# Substitutions in a nanobody modelled against a Mesorhizobium lumazine-binding protein

Target, lumazine-binding protein from an unclassified Mesorhizobium (possibly a single domain): MRAAFHPRASIIGNFQGAVEWLSVDAYVGEVMGAGLPPNTSPNWTVASLDITGDAATVKVEDEFGTTRFTDYLSLLKIAGEWKIVIKLYHLHH

Starting nanobody, numbered sequentially like the target: QVQLVESGGGLVQAGGSLRLSCAASGRTDSIMSMGWFRQAPGKEREFVAVVFWRSGVTDYAHSVKGRFTISRDNAKNTVYLQMNSLKPEDTAVYYCAVKAWDDYGRLQAYWGQGTQVTVSS

Predicted starting complex, target first:
Amino acid sequence: MRAAFHPRASIIGNFQGAVEWLSVDAYVGEVMGAGLPPNTSPNWTVASLDITGDAATVKVEDEFGTTRFTDYLSLLKIAGEWKIVIKLYHLHH
Amino acid sequence: QVQLVESGGGLVQAGGSLRLSCAASGRTDSIMSMGWFRQAPGKEREFVAVVFWRSGVTDYAHSVKGRFTISRDNAKNTVYLQMNSLKPEDTAVYYCAVKAWDDYGRLQAYWGQGTQVTVSS
């Protein structure tokens, strides 16, 4: 998970009325510390993908526990590898 | 599910220090993170600091980095905010926040009632 992110990437979203703007280290700490509830099935699908040269945007629908997110990823290809530079999320109710 | 008790606010002169505390009770085995937000009159609530409960990783708003330090005591389910070099613009109601799983397996935010911090020039 950390390897997919640029070290200076930001993870941004509104969590129940509070805007988060996290570093990669903070985000990985949150995910690694969360634990998954029973019967969790890690699911995600790519809803859209748009690539121009070394830049891309990806819309992902995913679940974390029983909580669902829509993610908008911005990526840059650096040294032959695609790195996420922004993850903007929407928390579904 | 998670109840929060805040303390430590007050009036302090610019350049001074305060230490806020927030103790969590209830379903504390489900805590993912604890932190602080603040709201000045006429402004939106803004992020101040967070600590992720199992990893110990911290993060800060740019405006407080280097002056504020968040810390935790996992045995007491308590988070602290050490606020140094306080400025009048730090004046706000400070809210403790917890992100935790609820009884239905959903990730929820829980909020304290807030504690007033007033920094006089």

All structures and binding outcomes here were computed rather than measured.

## F52K/R54S/L107F

The candidate F52K/R54S/L107F was predicted to bind worse than the starting design, which remained the parent, or best design so far. The binder's F52, in CDR2, had rested on target helix residues A26, G29 and E30, and its R54 on target G33. In CDR3, L107 had lain against target F15 while its backbone hydrogen-bonded to target Q16 and T67. The candidate could not be placed reliably, so the loss could not be traced to one substitution.

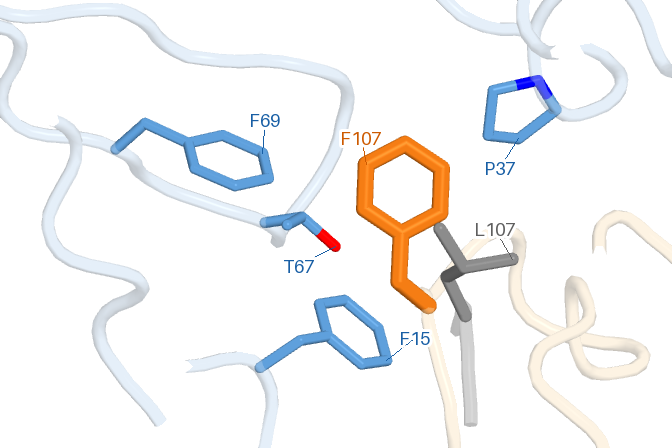
Binder L107F near target F15, P37, T67 and F69, with the old side chain gray, the new one orange and target residues blue. In every panel, a dashed line is a polar contact in that particular model; the text goes by what most predictions agree on, which may be fewer bonds.

## G105D/A109M

The CDR3 pair G105D/A109M tended to improve predicted binding and became the parent. Binder position 105 kept its backbone hydrogen bond to target T66, and position 109 kept both its contact with target F15 and its backbone bond to target Q16. Methionine may have covered the aromatic ring more fully than alanine. The contacts alone did not explain the gain, however, and the binder's D59 even lost its bond to the side chain of target S23.

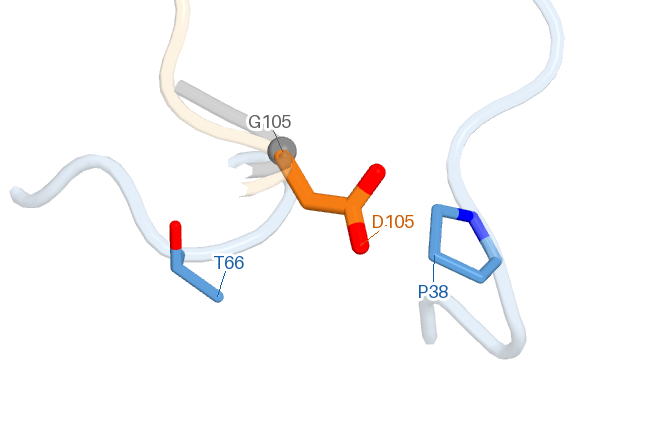
Binder G105D beside target P38 and T66.

## Y104Q/Q108M

The predicted affinity of Y104Q/Q108M probably stayed level with the parent's, and neither substitution was kept. The binder's Y104 had only grazed target T66, whereas Q104 bonded to it through the backbone. Methionine at binder position 108 gave up glutamine's hydrogen bond to target Q16 and merely brushed that residue and F15. Nearby, the binder's W101 reached target L36 and its L107 backbone bonded to Q16, so gains and losses may have cancelled.

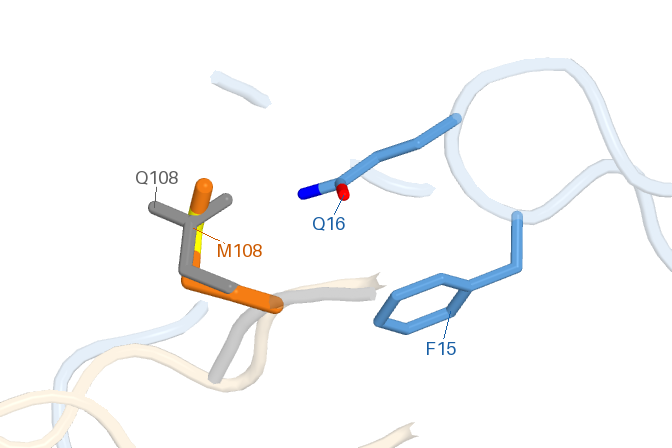
Binder Q108M beside target F15 and Q16.

## I31F/F52I/K99Y

I31F/F52I/K99Y was marked by a steep fall in predicted affinity, with no dependable pose, and was discarded. The binder's I31 had made no steady contact, but F52 had covered the target helix. Its K99, in CDR3, had lain against target F15 and formed salt bridges with target E20 and E30. Tyrosine could not supply that positive charge, a plausible cause of the loss, although F52I may also have contributed.

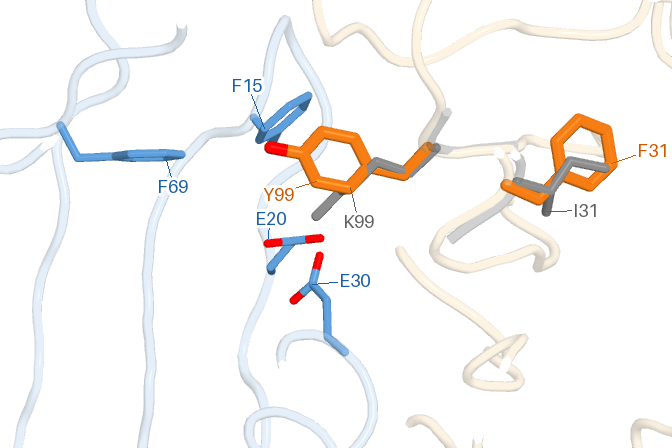
Binder K99Y and I31F laid onto the parent's pose, with target F15, E20, E30 and F69.

## K99W/Y104R/L107I

Modelling of K99W/Y104R/L107I indicated greatly impaired binding and left the pose unresolved, so the parent stood. Tryptophan put a bulky, neutral ring where the binder's K99 had paired with the target's glutamates. The binder's L107 had fitted among target F15, F64 and T67, where isoleucine, branching closer to the backbone, might have sat less easily. Its Y104 had made only marginal contact.

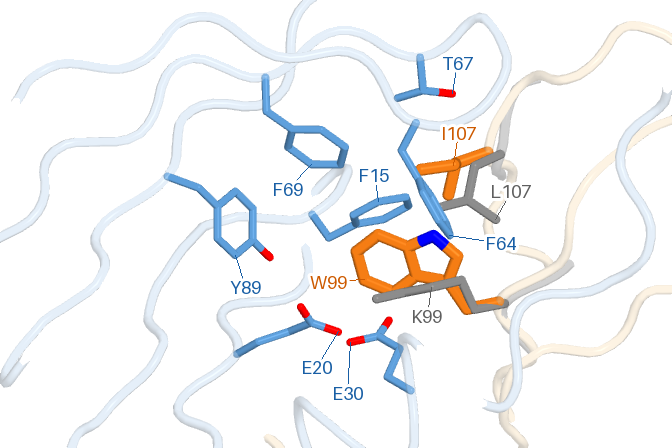
Binder K99W and L107I laid onto the parent's pose, with target F15, E20, E30, F64 and T67.

## S30N/K99Y/L107K

Swapping in S30N/K99Y/L107K left a far weaker predicted binder with no trustworthy pose, and it was rejected. The binder's S30 had no lasting contact to lose. The other substitutions removed the charge facing target E20 and E30 and introduced one beside target F15 and F64. Lysine thus seemed useful near carboxylates but costly among aromatic rings, though the two effects were not separated.

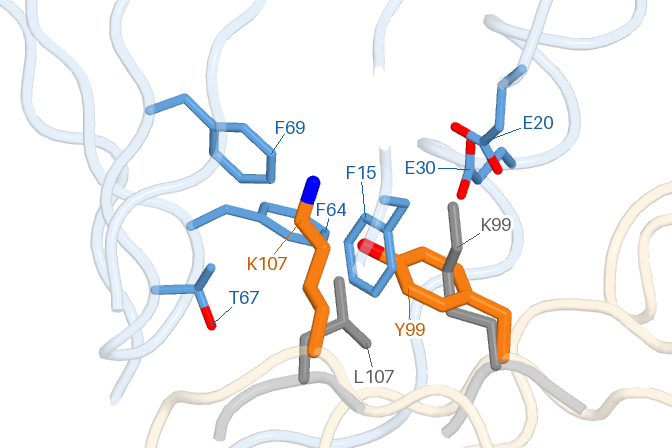
Binder K99Y and L107K laid onto the parent's pose, with target F15, E20, E30, F64 and T67.

## S30F/F52L/Q108H

Against the parent, S30F/F52L/Q108H came out worse in the prediction and was dropped. Leucine kept binder position 52 hydrophobic but lacked the flat ring that had spanned target A26, G29 and E30. Histidine replaced the binder glutamine bonded to target Q16, a bond that Y104Q/Q108M had shed without net cost. Suspicion therefore fell on F52L, but without a credible pose neither S30F nor Q108H could be cleared.

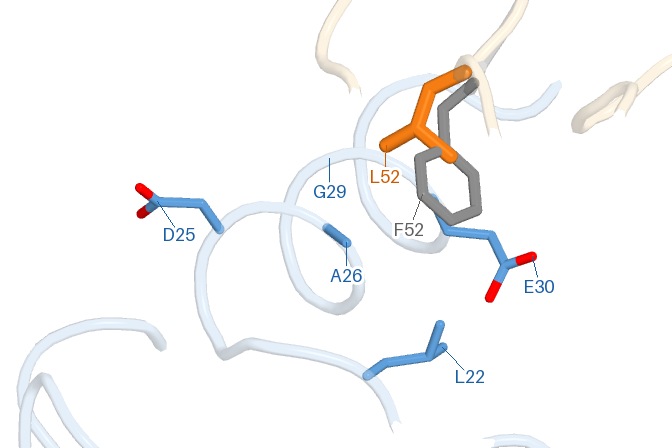
Binder F52L beside target L22, A26, G29 and E30.

## F52Y/W53R/S55T

The CDR2 set F52Y/W53R/S55T tended to leave predicted binding unchanged and was not adopted. The binder's Y52 covered target A26, G29 and E30 as phenylalanine had, suggesting that the site had room for a hydroxyl on the ring. Its T55 met target G29 just as serine had, and neither tryptophan nor arginine at position 53 engaged the target steadily.

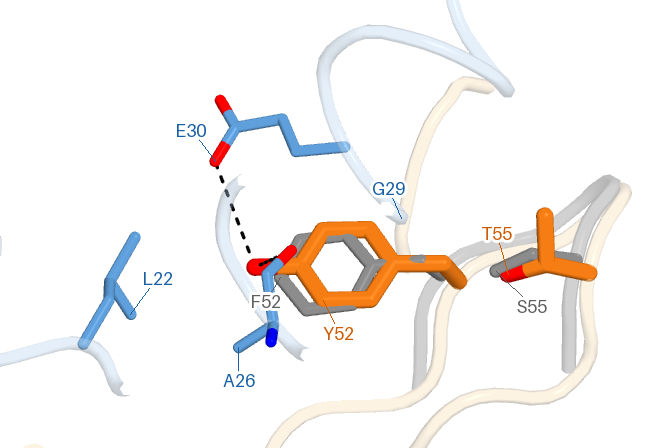
Binder F52Y and S55T beside target L22, A26, G29 and E30.

## I31V/D59Y/L107N

The predicted affinity of I31V/D59Y/L107N sank far below that of the parent, which was retained. The binder's D59 had hydrogen-bonded to the backbone of target S23 and touched A26, a role that a much longer tyrosine would struggle to copy. L107N placed a polar amide in the binder's greasy contact with target F15 and F64. No convincing complex emerged, and either substitution seemed a likelier cause than trimming the binder's noncontacting I31.

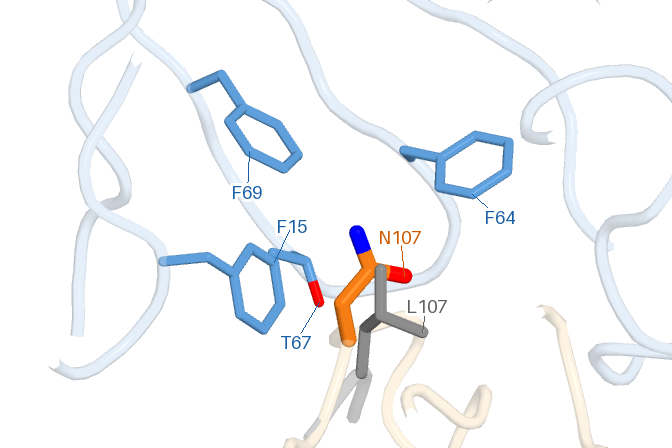
Binder L107N laid onto the parent's pose, with target F15, F64, T67 and F69.

## M32Y/S55R/R106Y

M32Y/S55R/R106Y registered a rise in predicted affinity and became the parent. The binder's R106 had only skimmed target T66 and T67. Its replacement, Y106, lay against target T67 and H93, bonded to the backbone of H92, and bonded through its own backbone to T66. A rigid ring with a polar tip appeared to suit these loops.

The other substitutions added less visibly. The binder's Y32 kept methionine's contact with target F64 but not those with E30 and A34, and R55 traded serine's contact with target G29 for glancing ones. Elsewhere the binder's R54 bonded to the backbone of target A34 and D59 regained its bond to the S23 side chain, while F52 left G29 and K99 lost its salt bridge to E30.

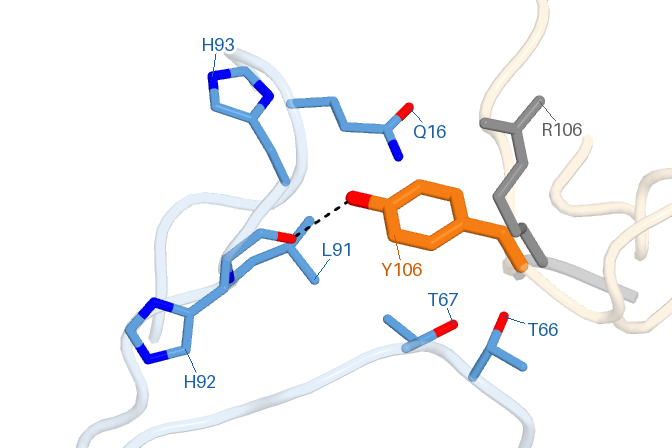
Binder R106Y beside target T66, T67, H92 and H93.

## Y32D/V50Y/D59K

The calculation for Y32D/V50Y/D59K showed severely impaired binding and no settled pose, and the parent was kept. Aspartate removed the binder's ring from target F64 and brought a negative charge near target E30. D59K reversed the charge of the binder residue bonded to target S23, and V50Y added bulk where valine had only just reached target L22. Any of these could have disrupted the fit.

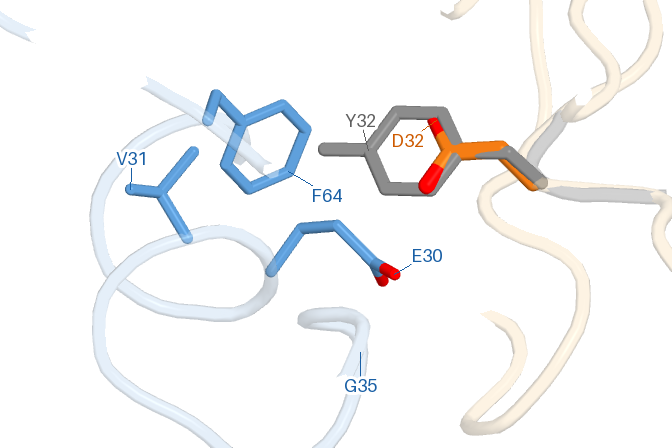
Binder Y32D laid onto the parent's pose, with target E30, V31, G35 and F64.

## V57S/T58L/Q108Y

Introducing V57S/T58L/Q108Y gave a stronger predicted binder, which became the parent. The binder's V57 had touched only target A26. Serine kept that contact and also hydrogen-bonded to target E30, which valine's side chain could not do. The binder's R55 closed on E30 too, and R54 reached target L36, although Y106 drew away from target H93. Binder position 58 stayed marginal, and Y108 lost the bond to target Q16, so a closer CDR2 fit was the likeliest source of the gain.

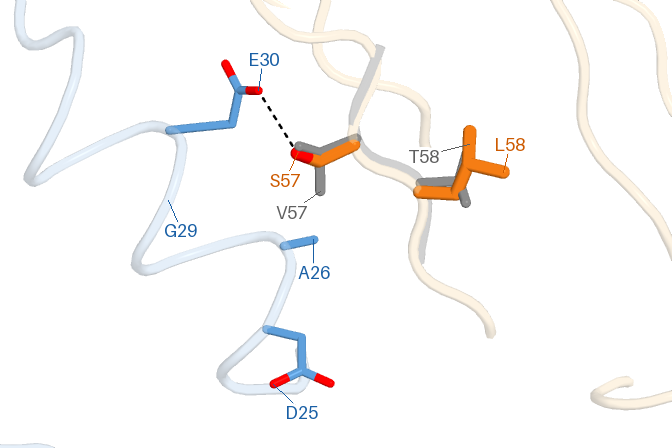
Binder V57S and T58L beside target D25, A26, G29 and E30.

## Y32R/R54Y/D59I

Y32R/R54Y/D59I compared far worse with the parent in predicted binding and was set aside. The binder lost the ring that had met target F64, the arginine that had lain along target A34 and L36, and the carboxylate bonded to target S23. Isoleucine had no polar side-chain atoms with which to replace those bonds, but the pose was too uncertain to apportion the damage.

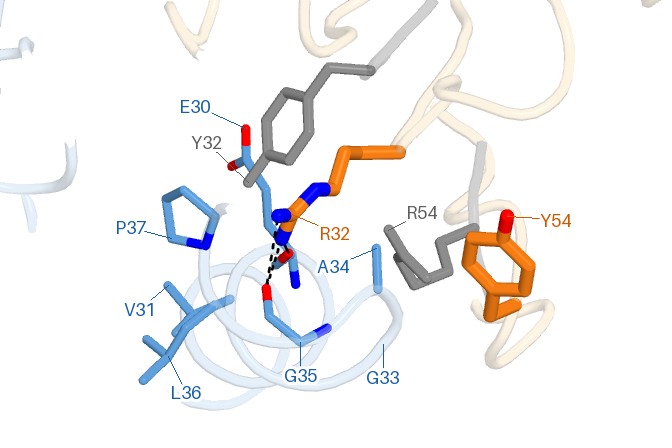
Binder Y32R and R54Y beside target E30, G33, A34, L36 and P37.

## R55T/Y106R

R55T/Y106R tended to worsen predicted binding and was not carried forward. Restoring arginine at binder position 106 gave up the bonds to target T66 and H92 and left only faint contact. The binder's T55 touched target G33 but lost arginine's hold on G29 and E30. Its S57 also let go of target E30, and a new bond from Y32 to that glutamate apparently did not compensate.

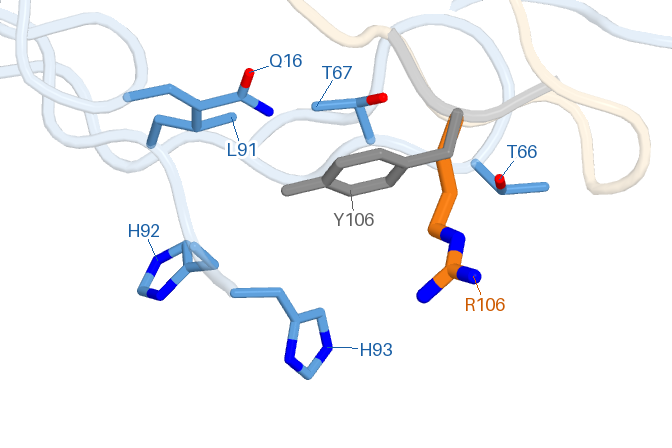
Binder Y106R beside target T66, T67, H92 and H93.

## R54I/G56Y/Y106F

The predicted affinity of R54I/G56Y/Y106F probably fell below the parent's, and the candidate was dropped. The binder's F106 preserved the contacts with target T66 and T67 but, lacking a hydroxyl, lost the bond to the H92 backbone. Its I54 shifted from target L36 toward G33 and E30, R55 loosened from E30, and Y56 made no more contact than glycine had. The hydroxyl seemed to matter, though its effect was not isolated.

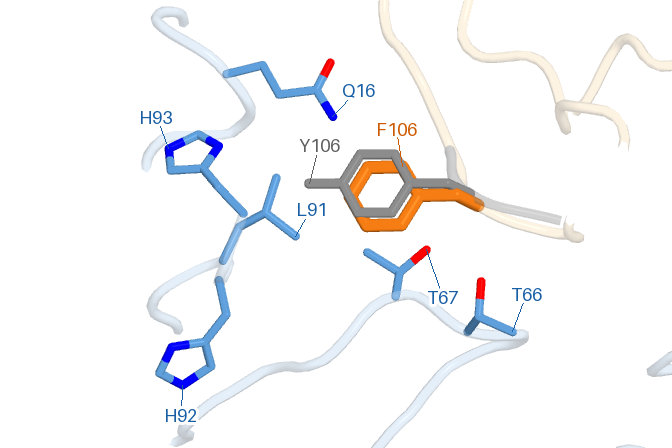
Binder Y106F beside target T66, T67, H92 and H93.

## S57V/Y106R/M109A

S57V/Y106R/M109A drew a sharply lower affinity prediction, with no reliable placement, and was rejected. Each substitution restored a starting residue. Together they removed the binder hydroxyls that had bonded to target E30 and H92 and shortened the side chain against target F15. The result suggested that these residues collectively supported the parent's fit.

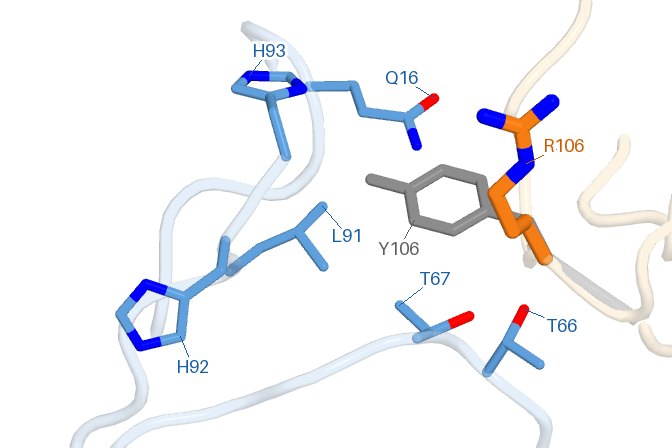
Binder Y106R laid onto the parent's pose, with target T66, T67, H92 and H93.

## F52Y/D59M/W101F

Modelling of F52Y/D59M/W101F pointed to heavily impaired binding without a believable pose, and the parent stayed. Methionine could not reproduce the binder's D59 bonds to target S23, and phenylalanine offered less surface than W101 had spread across target L36, F64 and G65. Because F52Y had been tolerated earlier, the other two substitutions were the more probable causes.

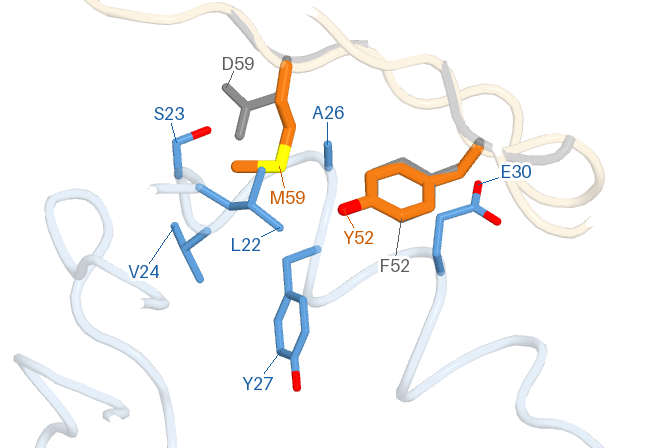
Binder F52Y and D59M laid onto the parent's pose, with target L22, S23, A26 and E30.

## S57Y/L58W/Y106L

Exchanging in S57Y/L58W/Y106L produced a weaker predicted binder, which was not kept. The binder's Y57 extended to target G29 but lost serine's hydrogen bond to E30, while W58 remained peripheral. Its L106 touched target T66 without tyrosine's hydrogen bonds or its contact with T67, and the L107 backbone lost target Q16. New bonds from the CDR2 backbone to target E30 seemingly did not offset these losses.

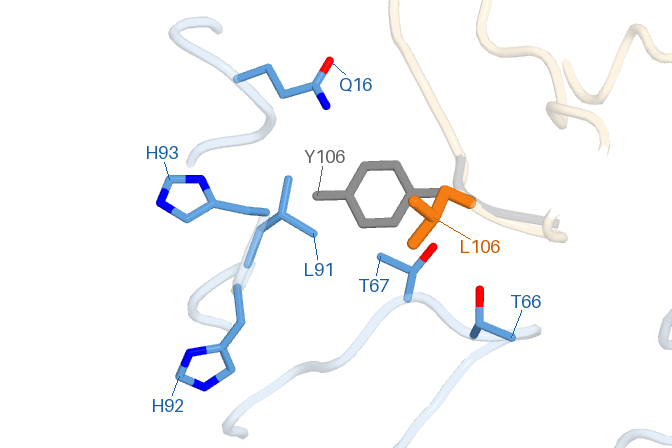
Binder Y106L beside target T66, T67, H92 and H93.

## F52Y/W53R/Y104D

Relative to the parent, F52Y/W53R/Y104D was predicted to bind better and was adopted. The substituted binder positions behaved as before: 52 lay on target A26 and E30, 53 made no steady contact, and the backbone of 104 bonded to target T66. The visible change was indirect, as the binder's R54 gained contact with target E30 and a bond to its backbone. F52Y/W53R had appeared in a neutral candidate earlier, but with a different parent and partner, so Y104D could not be given sole credit.

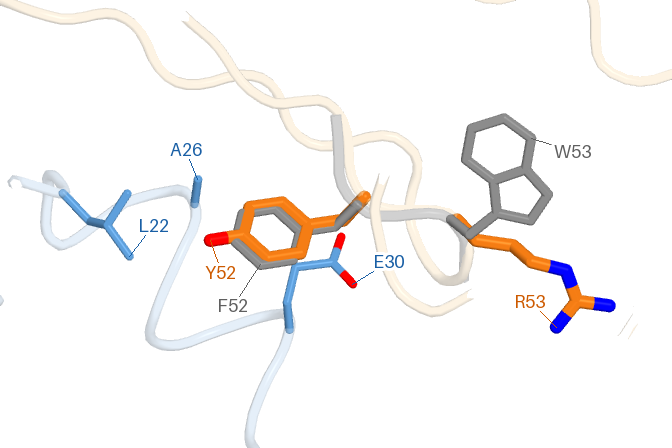
Binder F52Y and W53R with target L22, A26 and E30.

## The resulting design

The last candidate was the best overall, predicted to bind far better than the starting design, with a moderately confident interface. It carried M32Y/F52Y/W53R/S55R/V57S/T58L/Y104D/G105D/R106Y/Q108Y/A109M.

Final nanobody: QVQLVESGGGLVQAGGSLRLSCAASGRTDSIYSMGWFRQAPGKEREFVAVVYRRRGSLDYAHSVKGRFTISRDNAKNTVYLQMNSLKPEDTAVYYCAVKAWDDDDYLYMYWGQGTQVTVSS

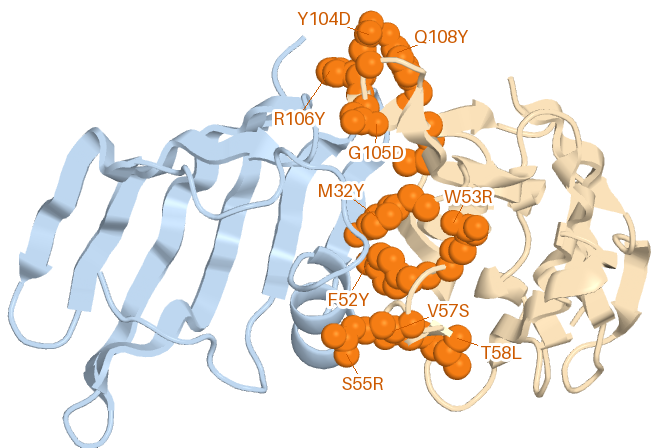
The final complex, with the target pale blue, the binder pale orange and side chains that differ from the start as orange spheres.

## What the predictions favored at this target

Along the target's helix and the loop after it, the predictions favored a CDR2 combining an aromatic ring with hydrogen-bonding side chains. Binder position 52 suited tyrosine or phenylalanine over target A26 and E30. Arginines at binder positions 54 and 55 reached the target backbone between G29 and A34, a small serine at 57 bonded to target E30, and aspartate at 59 held target S23.

Around target F15 and F64, they favored hydrophobic side chains: the binder's Y32, W101, L107 and M109. The binder's K99 supplied a positive charge for target E20, and its Y106 offered a ring to target T67 and a hydroxyl to the H92 backbone. The CDR3 backbone bonded to target Q16, T66 and T67, while framework residues F37, F47 and W111 covered target A18 and L22. Binder positions 53, 58 and 108 contributed little direct contact in the final design.

The predictions argued against replacing the binder's D59, K99 or L107, since every candidate that did so lost its pose. They also disfavored a nonaromatic residue at 52, a charge at 32, and the loss of R54 or Y106. Because substitutions were always made in groups, these preferences remained inferences from recurring patterns.